# Mutations at a nanobody interface with flavodoxin

The target is a bacterial flavodoxin, a small electron carrier that uses a flavin cofactor.

Target sequence: MKTLVAYFSATGTTKRIAEMVAKASKSELFEIKPETPYTPEDLNWQDDKSRSSVEMKDQPDFRPPMAETTPDISEYDRIYVGFPIWWYKAPTIVNTFFEGAEWKGKQVALFATSGSSGIDDAWESLKASAPGAVLVAAKRFSSTAFQDEVDTWVKTM

The site consists mostly of loops, where tryptophans and a tyrosine lie beside a stretch of serine and glycine, flanked by charged residues. The binder is a 118-residue nanobody (VHH).

Starting sequence: QVQLQESGGGLVQAGGSLRLSCAASGSISSKYPMGWYRQAPGKEREFVAAIVNPSYIHYADSVKGRFTISRDNAKNTVYLQMNSLKPEDTAVYYCAVINPIDPEKNYWGQGTQVTVSS

In silico complex, binder last:
């Protein structure tokens, strides 16, 4: 089984967990990088006009452009996709990532890095962007998770 | 500094109803997400429901169809109507101002006990 880890990280927490998932699964890493990085002002949830607020609340169909397009996934059997939970969903740049590839018959394993909820709604918000993909796992990790917890999760698959 | 005070908890028989209230003091914008979490003994605190406005409401799957969240901005108060209660709904219920991009940084109330007897 050949596997890839893709992740979006605004503040570095998801990156740390994604590196652990890649180590545990012996996967290559791909960073879902926005073409324009998010600034602290963009992440200000208290401002209704901030970029993240507009993207998640007002324009859920907008697809933030990526700096590098989604790689060819034809040789991978399973793709691990990681992100922080924003507004109970995946950030819409993750939809951009999914829409850049063909997912029929591909396994998807989600991992999220925040709160106690939102991972189920994240797939609901993503699945139309990945037609034919099969969700095989979804896991929430604390921002303080260690490698052994990640290893255990990867082994269950 | 925001202070959140929950009320309306208590003991109720299975199948019964309760209405929780959360009064906010201090400066809270009506645009901030507010909601409810709950914590049973020995378990992690779990999400129950959130509201920004009537067009932006979110429920955990375990309570969808049974619980209704609402908000009265004039009273700076959020409500949780809990119907068809089950023993597994027994928990301390916490009101929160929700950080929608980092829920680990929520602002919490003190909690109110809900006990559902069989």
């Amino acid at each position: 089984m050949k596997t890839l880890v893709a992740y979006f990280s605004a503040t570095g927490t998801t990156k740390r967990i994604a590196e652990m998932v890649a180590k545990a699964s012996k996967s290559e890493l791909f960073e879902i990088k926005p073409e324009t990085p998010y600034t602290p002002e963009d992440l200000n949830w208290q401002d209704d006009k901030s970029r993240s607020s507009v993207e998640m609340k007002d324009q859920p169909d907008f697809r933030p452009p990526m700096a590098e397009t989604t790689p060819d996934i034809s040789e991978y059997d399973r793709i691990y996709v990681g992100f922080p939970i924003w507004w109970y969903k995946a950030p819409t740049i993750v939809n951009t990532f999914f829409e850049g590839a063909e997912w029929k018959g591909k396994q998807v394993a989600l991992f999220a890095t925040s709160g106690s909820s939102g991972i189920d709604d994240a797939w609901e918000s993503l699945k139309a962007s990945a037609p034919g993909a099969v969700l095989v796992a979804a896991k929430r990790f604390s921002s303080t998770a260690f490698q052994d917890e990640v290893d255990t999760w990867v082994k269950t698959m | 500094q925001v202070q959140l005070q929950e009320s309306g908890g208590g003991l109720v028989q299975a199948g019964g109803s309760l209405r929780l209230s959360c009064a906010a003091s201090g400066s809270i914008s009506s645009k901030y997400p507010m909601g409810w979490y709950r914590q049973a003994p020995g378990k992690e605190r779990e999400f129950v429901a959130a509201i920004v406005n009537p067009s932006y409401i979110h429920y955990a799957d375990s309570v969808k169809g049974r619980f209704t969240i609402s908000r009265d901005n004039a009273k700076n108060t959020v409500y949780l109507q809990m119907n068809s209660l089950k023993p597994e709904d027994t928990a301390v219920y916490y009101c929160a101002v929700i950080n929608p991009i980092d829920p680990e940084k929520n602002y919490w109330g003190q909690g109110t006990q809900v006990t559902v007897s069989s």

All structures and outcomes here are computed, and none is confirmed by experiment. Numbering is sequential along each chain and follows no antibody scheme. Residues belong to the binder unless assigned to the target. Each mutant is made from, and compared with, the best design so far, called the parent.

## p.Tyr56Phe in the starting design

Tyr56 in CDR2 rests against target Lys57, Trp87 and Tyr88 and hydrogen-bonds to the Trp87 backbone. Phenylalanine removes only its hydroxyl. Judged against the parent, the mutant's predicted hold on the target is looser, and Tyr56 stays. No reliable pose emerges, so the importance of that hydrogen bond in this background is only an inference.

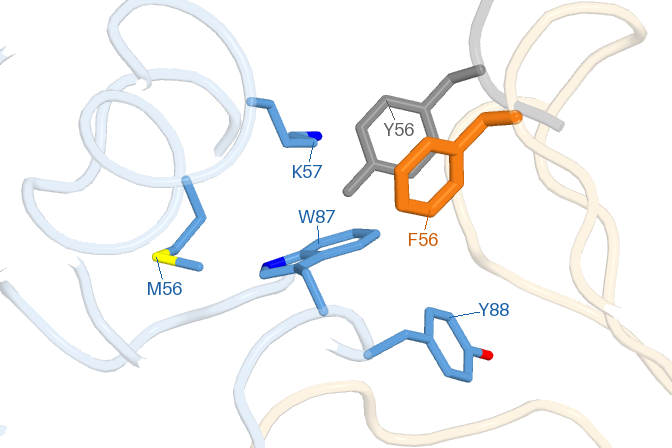
The p.Tyr56Phe site with target Met56, Lys57, Trp87 and Tyr88, showing the old side chain in gray, the new in orange and target residues in blue. The close-ups each come from a single predicted structure, whose polar contacts are dashed; the text counts only contacts that most of the models share.

## p.Tyr32Asn and p.Glu104Asp

Both side chains shrink: Tyr32 in CDR1 contacts target Trp45 and Gln46, and Glu104 in CDR3 hydrogen-bonds to target Ser143. The sequence containing both mutations is predicted to bind more loosely and is set aside. Its placement is uncertain. Lost aromatic surface or the shorter reach of aspartate could be responsible.

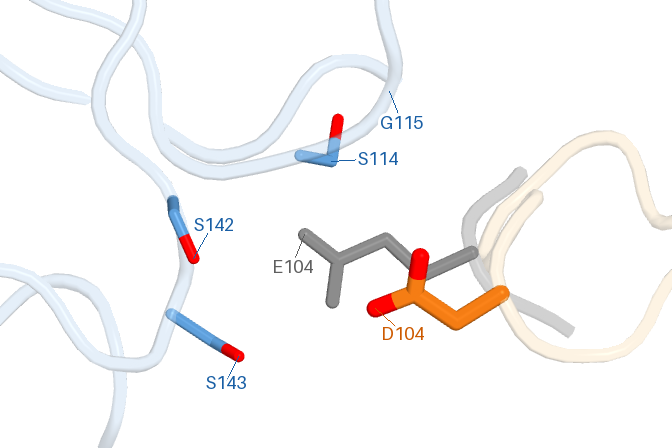
The p.Glu104Asp site with target Ser114, Gly115, Ser142 and Ser143, the mutant overlaid on the parent's pose.

## p.Pro103Leu

Pro103 in CDR3 sits against target Gly115. As a variant of the parent, p.Pro103Leu is a weaker predicted binder, and proline remains. There is no dependable pose to explain this, although leucine is bulkier and lacks the ring that may help shape the loop.

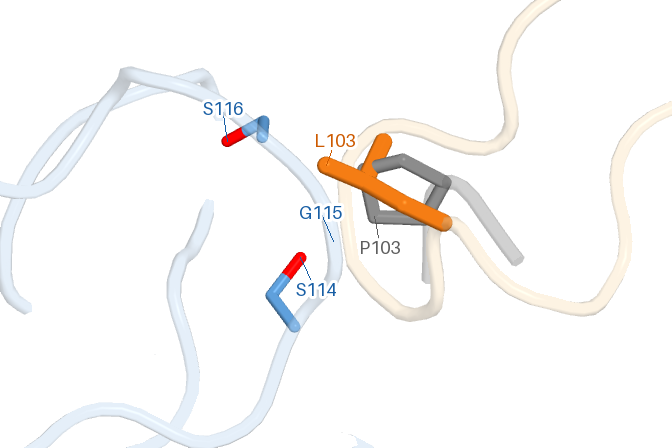
The p.Pro103Leu site with target Ser114, Gly115 and Ser116.

## p.Ile98Asp

Ile98 in CDR3 makes a nonpolar contact with target Tyr88. Versus the parent, the mutant is expected to be the stronger binder by a large margin, and it becomes the new parent. Asp98 still lies against target Tyr88 and adds a hydrogen bond to it. Elsewhere, Val52 gains contact with target Trp87, while Tyr56 loses contact with target Tyr88. A carboxylate is a good acceptor for a tyrosine hydroxyl, which plausibly explains the gain.

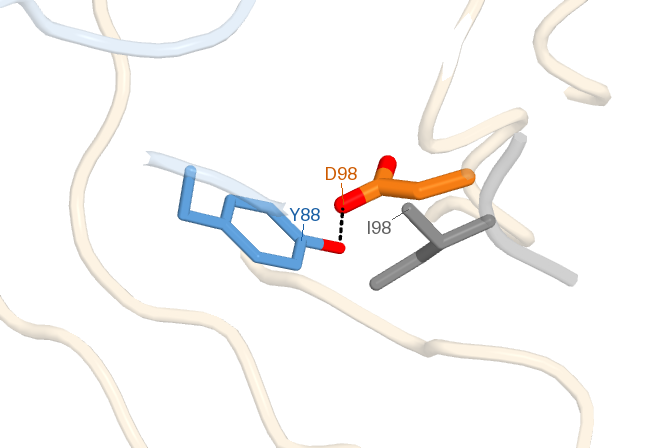
The p.Ile98Asp site with target Tyr88.

## p.Tyr56Phe and p.Pro100His

Tyr56 now touches target Lys57 and bonds to the target's Trp87 backbone. Pro100 in CDR3 lies against target Trp45 and Trp87, sharing a main-chain hydrogen bond with the latter. The double mutant's modelled hold is far looser than the parent's, and it is dropped. Phe56 touches only target Trp87, while His100 contacts target Trp45, Trp87 and Tyr88 and bonds to the Trp87 backbone. These contacts do not readily explain so large a loss, though a polar imidazole may fit poorly among the aromatic rings.

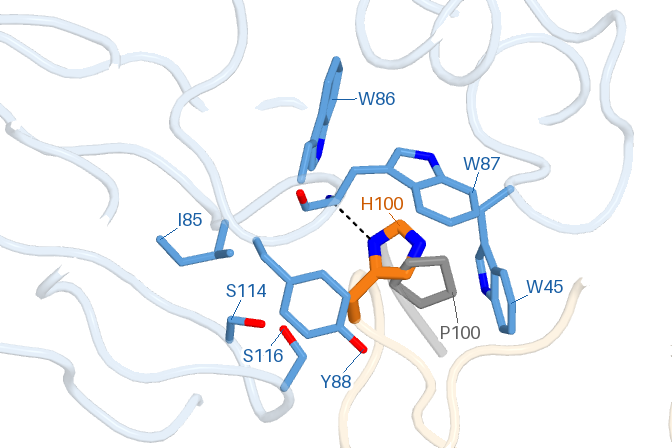
The p.Pro100His site with target residues including Trp45, Trp86, Trp87 and Tyr88.

## p.Tyr56Phe in the Asp98 background

This mutant changes only Tyr56, with its contact to target Lys57 and its bond to the target's Trp87 backbone. The sequence is predicted to bind with about unchanged tightness, so the parent stands. Phe56 loses the hydrogen bond but leans on target Lys57 and Trp87. The hydroxyl appears dispensable here, perhaps because Asp98 now steadies the interface. This points to His100, alone or in combination, as the liability in the preceding mutant.

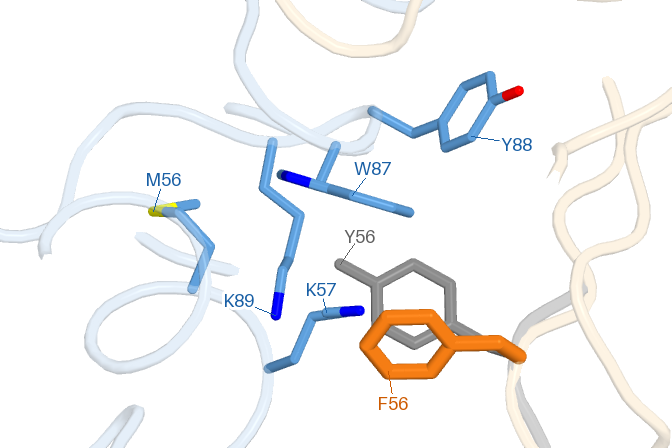
The p.Tyr56Phe site with target Met56, Lys57, Trp87, Tyr88 and Lys89.

## p.Pro33Met and p.Ile101Trp

Pro33 in CDR1 meets target Trp45, Trp87 and Tyr88, and Ile101 in CDR3 meets target Trp45 and Trp86. The mutant is a much weaker predicted binder than the parent and is discarded. It cannot be placed with confidence. Either larger side chain might crowd the target's rings, and losing proline might also relax CDR1.

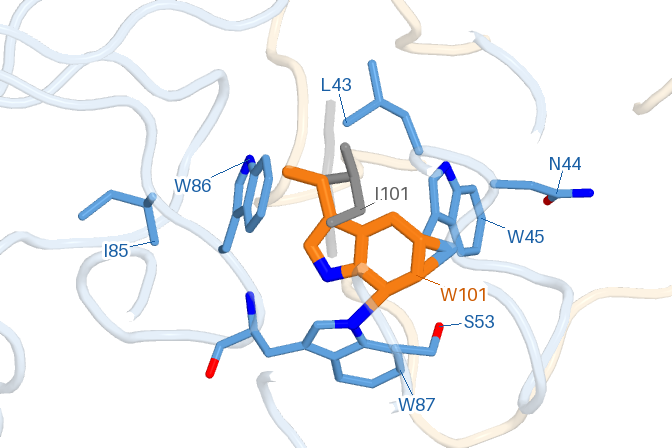
The p.Ile101Trp site with target residues including Leu43, Trp45, Trp86 and Trp87.

## p.Asp98Leu

Leucine resembles Asp98 in shape but is nonpolar, whereas the aspartate both touches and hydrogen-bonds to target Tyr88. Versus the parent, the mutant is expected to be by far the weaker binder, and Asp98 is kept. Leu98 only grazes target Trp45 and Tyr88. Together with the original isoleucine, this suggests that a hydrophobic side chain cannot replace the polar interaction.

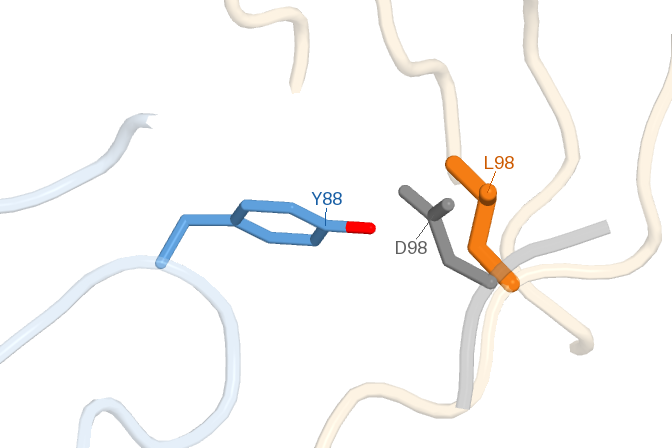
The p.Asp98Leu site with target Tyr88.

## p.Pro100Arg

Pro100 nestles against target Trp45 and Trp87, with a backbone bond to the latter. Judged against the parent, the arginine mutant's computed hold is far looser, and it goes no further. No trustworthy pose is obtained. A long, charged side chain probably suits this aromatic surface poorly.

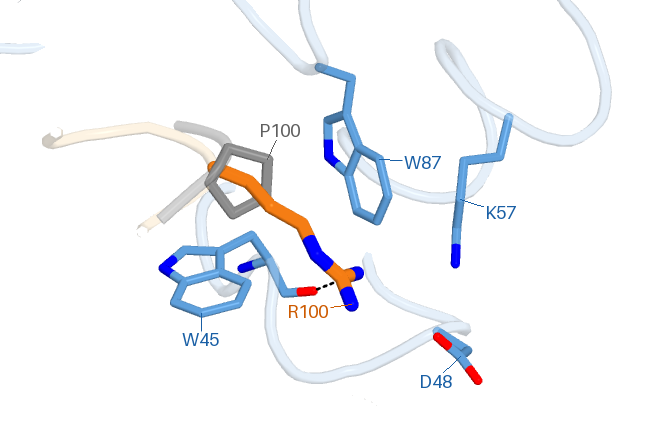
The p.Pro100Arg site with target Trp45, Asp48, Lys57 and Trp87.

## p.Asp98Tyr and p.Pro103Glu

Asp98 bonds to target Tyr88, and Pro103 in this parent touches target Ser114. The sequence containing both mutations is predicted to bind much more loosely and is not retained. Tyr98 still touches target Tyr88 but bonds to target Ser117 instead. Glu103 bonds to the backbone of target Gly115, Ser116 and Ser117, and to the Ser117 side chain. These new bonds apparently fail to offset the loss of the aspartate, the proline or both.

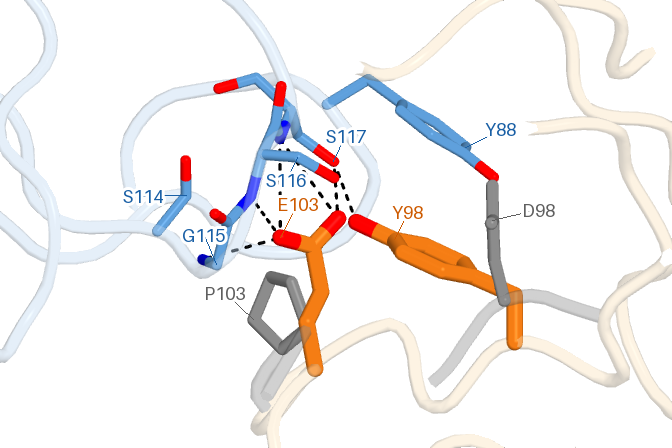
The p.Pro103Glu and p.Asp98Tyr sites with target Tyr88 and Ser114 through Ser117.

## p.Ala50Ser and p.His58Met

Ala50 and His58 in CDR2 both adjoin target Tyr88, and His58 also touches and hydrogen-bonds to target Asp121. The mutant is modelled as about an equally effective binder, leaving the parent in place. Both new residues keep contact with target Tyr88, but Met58 does not engage target Asp121. Elsewhere, Glu104 and the Arg45 backbone gain bonds to target Ser142 and Arg140, respectively, while Lys31 and Val52 lose packing against target Asp48 and Trp87. The gains and losses may cancel.

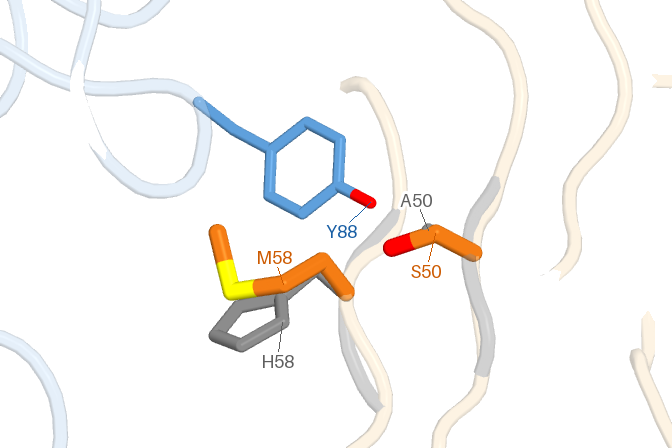
The p.His58Met and p.Ala50Ser sites with target Tyr88, the parent overlaid on the mutant's pose.

## p.Pro33Ser

The Pro33 ring contacts target Trp45, Trp87 and Tyr88. Versus the parent, the serine mutant is expected to be much the weaker binder, so proline stays. Ser33 hydrogen-bonds to target Tyr88 but gives up the packing against the rings, while Tyr56 regains contact with that tyrosine. Proline's nonpolar surface and rigidity seem to be worth more here than a new hydrogen bond.

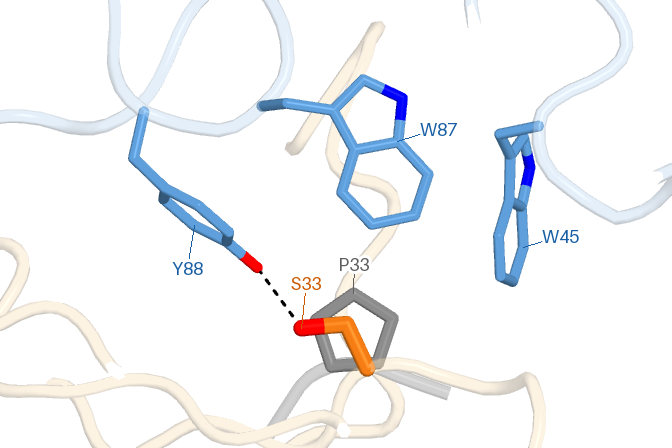
The p.Pro33Ser site with target Trp45, Trp87 and Tyr88.

## p.His58Ile and p.Pro100Val

Branched hydrophobic residues replace His58, which contacts target Tyr88 and Asp121, and Pro100, which contacts target Trp45 and Trp87. Judged against the parent, the mutant's predicted hold is firmer, and both mutations are carried forward alongside Asp98. Ile58 keeps only the contact with target Tyr88. Val100 preserves proline's contacts and its backbone bond to target Trp87, and also reaches target Tyr88. Val97 gains contact with target Trp45, while Tyr37 parts from target Ser116. A better nonpolar fit to the aromatic cluster is a likely reason, but neither mutation can be credited alone.

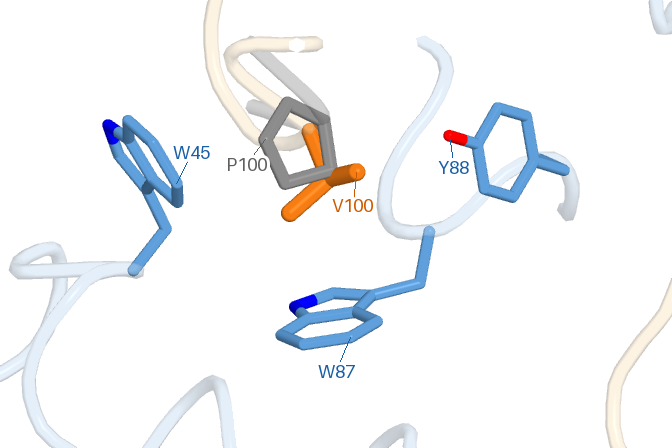
The p.Pro100Val site with target Trp45, Trp87 and Tyr88.

## p.Asn99Arg and p.Glu104His

In CDR3, Asn99 touches and hydrogen-bonds to target Trp45, whereas Glu104 only brushes target Ser114, Gly115, Ser142 and Ser143. The sequence containing both mutations is predicted to bind far more loosely and is dropped. Arg99 stays against target Trp45 without the bond, and His104 makes no consistent contact. Several other contacts shift, with Phe47, Val97 and Pro103 losing target Ser117, Trp45 and Ser116, respectively. The missing Asn99 bond is a plausible cause, though the mutations are not separated.

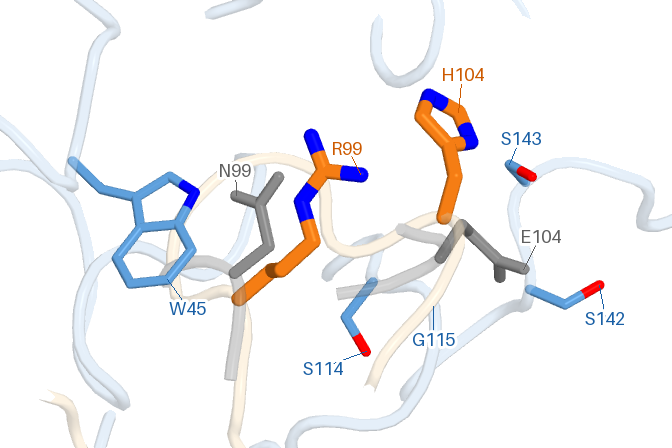
The p.Glu104His and p.Asn99Arg sites with target Trp45, Ser114, Gly115, Ser142 and Ser143.

## p.Ile58Lys and p.Asp98Glu

Ile58 and Asp98 both lie against target Tyr88, and Asp98 also bonds to it. As a variant of the parent, this mutant is a far weaker predicted binder and is not kept. Lys58 retains its contact and forms a salt bridge with target Asp121. Glu98 still bonds to target Tyr88 but no longer rests against it, while Tyr56 now does. Glutamate's extra length may spoil the close fit, or lysine's charge may be costly beside the ring.

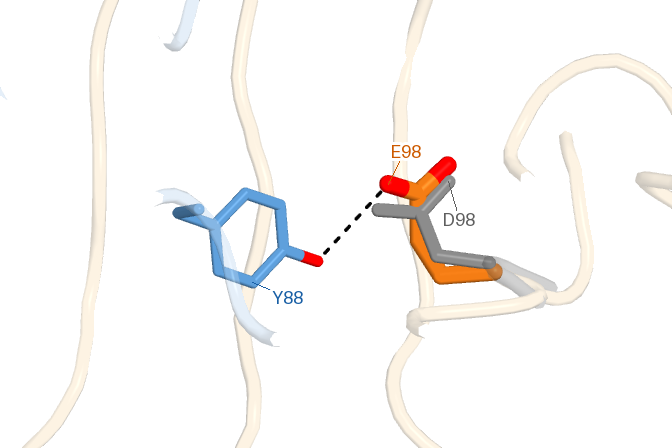
The p.Asp98Glu site with target Tyr88.

## p.Tyr56Arg

Tyr56 continues to contact target Lys57 and bond to the target's Trp87 backbone. Versus the parent, the arginine mutant is expected to be the weaker binder, and tyrosine remains. Arg56 loses both interactions and comes close to target Lys89. Repulsion between these positive charges probably adds to the cost of losing the ring.

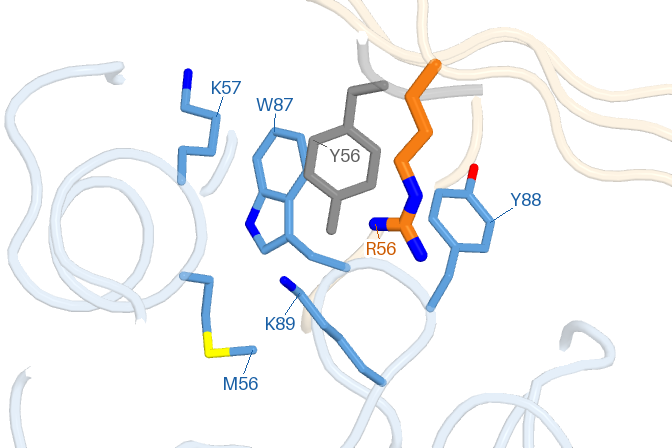
The p.Tyr56Arg site with target Met56, Lys57, Trp87, Tyr88 and Lys89.

## p.Val52Pro and p.Tyr56Ile

In CDR2, Val52 touches target Trp87, while Tyr56 engages target Lys57 and the Trp87 backbone. The mutant's modelled hold is looser than the parent's, and it is set aside. Pro52 contacts target Trp87 and Tyr88, but Ile56 finds no lasting partner. Isoleucine may lack the reach of an aromatic ring, although proline could also strain the loop.

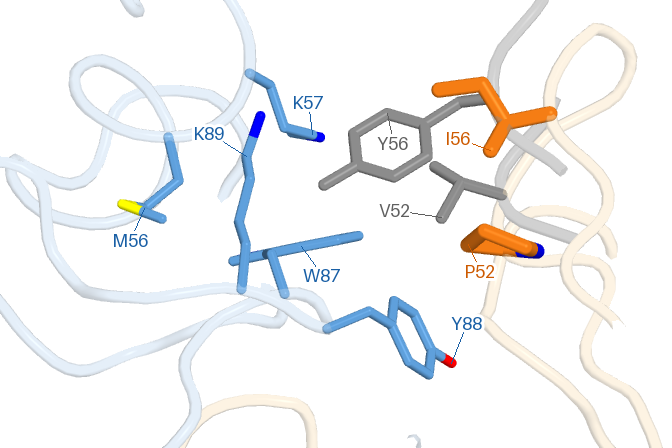
The p.Val52Pro and p.Tyr56Ile sites with target Met56, Lys57, Trp87, Tyr88 and Lys89.

## p.Val52Met and p.Asp98Leu

Val52 rests on target Trp87, and Asp98 touches and bonds to target Tyr88. The sequence containing both mutations is predicted to bind far more loosely, so the parent is unchanged. The pose is too uncertain to interpret. Because p.Asp98Leu alone causes a large loss in an earlier parent, it could account for this one, leaving the effect of Met52 unknown.

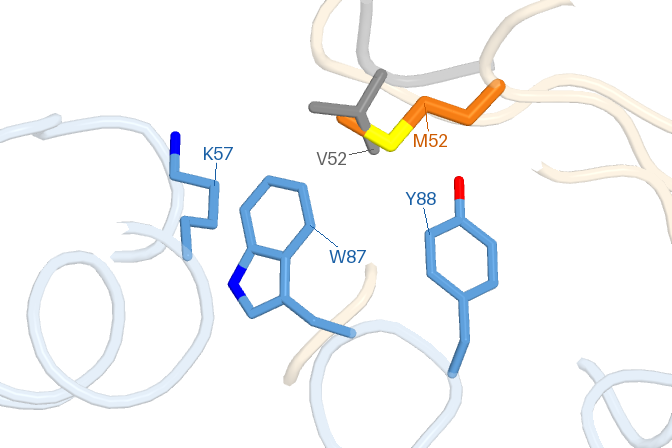
The p.Val52Met site with target Lys57, Trp87 and Tyr88.

## The design with p.His58Ile, p.Ile98Asp and p.Pro100Val

The best design overall carries these three mutations. It has a confidently modelled interface and is predicted to bind far more strongly than the starting nanobody.

Final sequence: QVQLQESGGGLVQAGGSLRLSCAASGSISSKYPMGWYRQAPGKEREFVAAIVNPSYIIYADSVKGRFTISRDNAKNTVYLQMNSLKPEDTAVYYCAVDNVIDPEKNYWGQGTQVTVSS

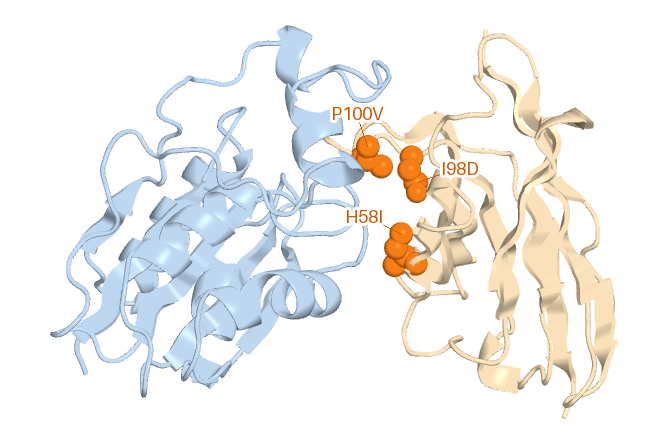
The whole final complex, with the target in pale blue, the binder in pale orange and the side chains that differ from the start as orange spheres.

The predictions favor a binder that fits compact side chains around target Trp45, Trp87 and Tyr88. The clearest preference is for aspartate at position 98, which both touches and hydrogen-bonds to the tyrosine. They also favor proline at 33 against the tryptophans, proline at 103 beside the serine-rich loop and, as a pair, isoleucine at 58 with valine at 100, whose backbone bonds to target Trp87. Position 56 suits an aromatic ring, with tyrosine the safer choice across backgrounds. Asn99 on target Trp45 and Ile101 on target Leu43 and Trp86 appear worth keeping, though the evidence comes only from double mutants.

The predictions disfavor hydrophobic residues at 98, serine at 33, arginine at 56 near the target's lysines, and large polar or charged residues at 100. Added hydrogen bonds or salt bridges do not rescue mutants that give up close packing against the target's aromatic rings or the Asp98 interaction.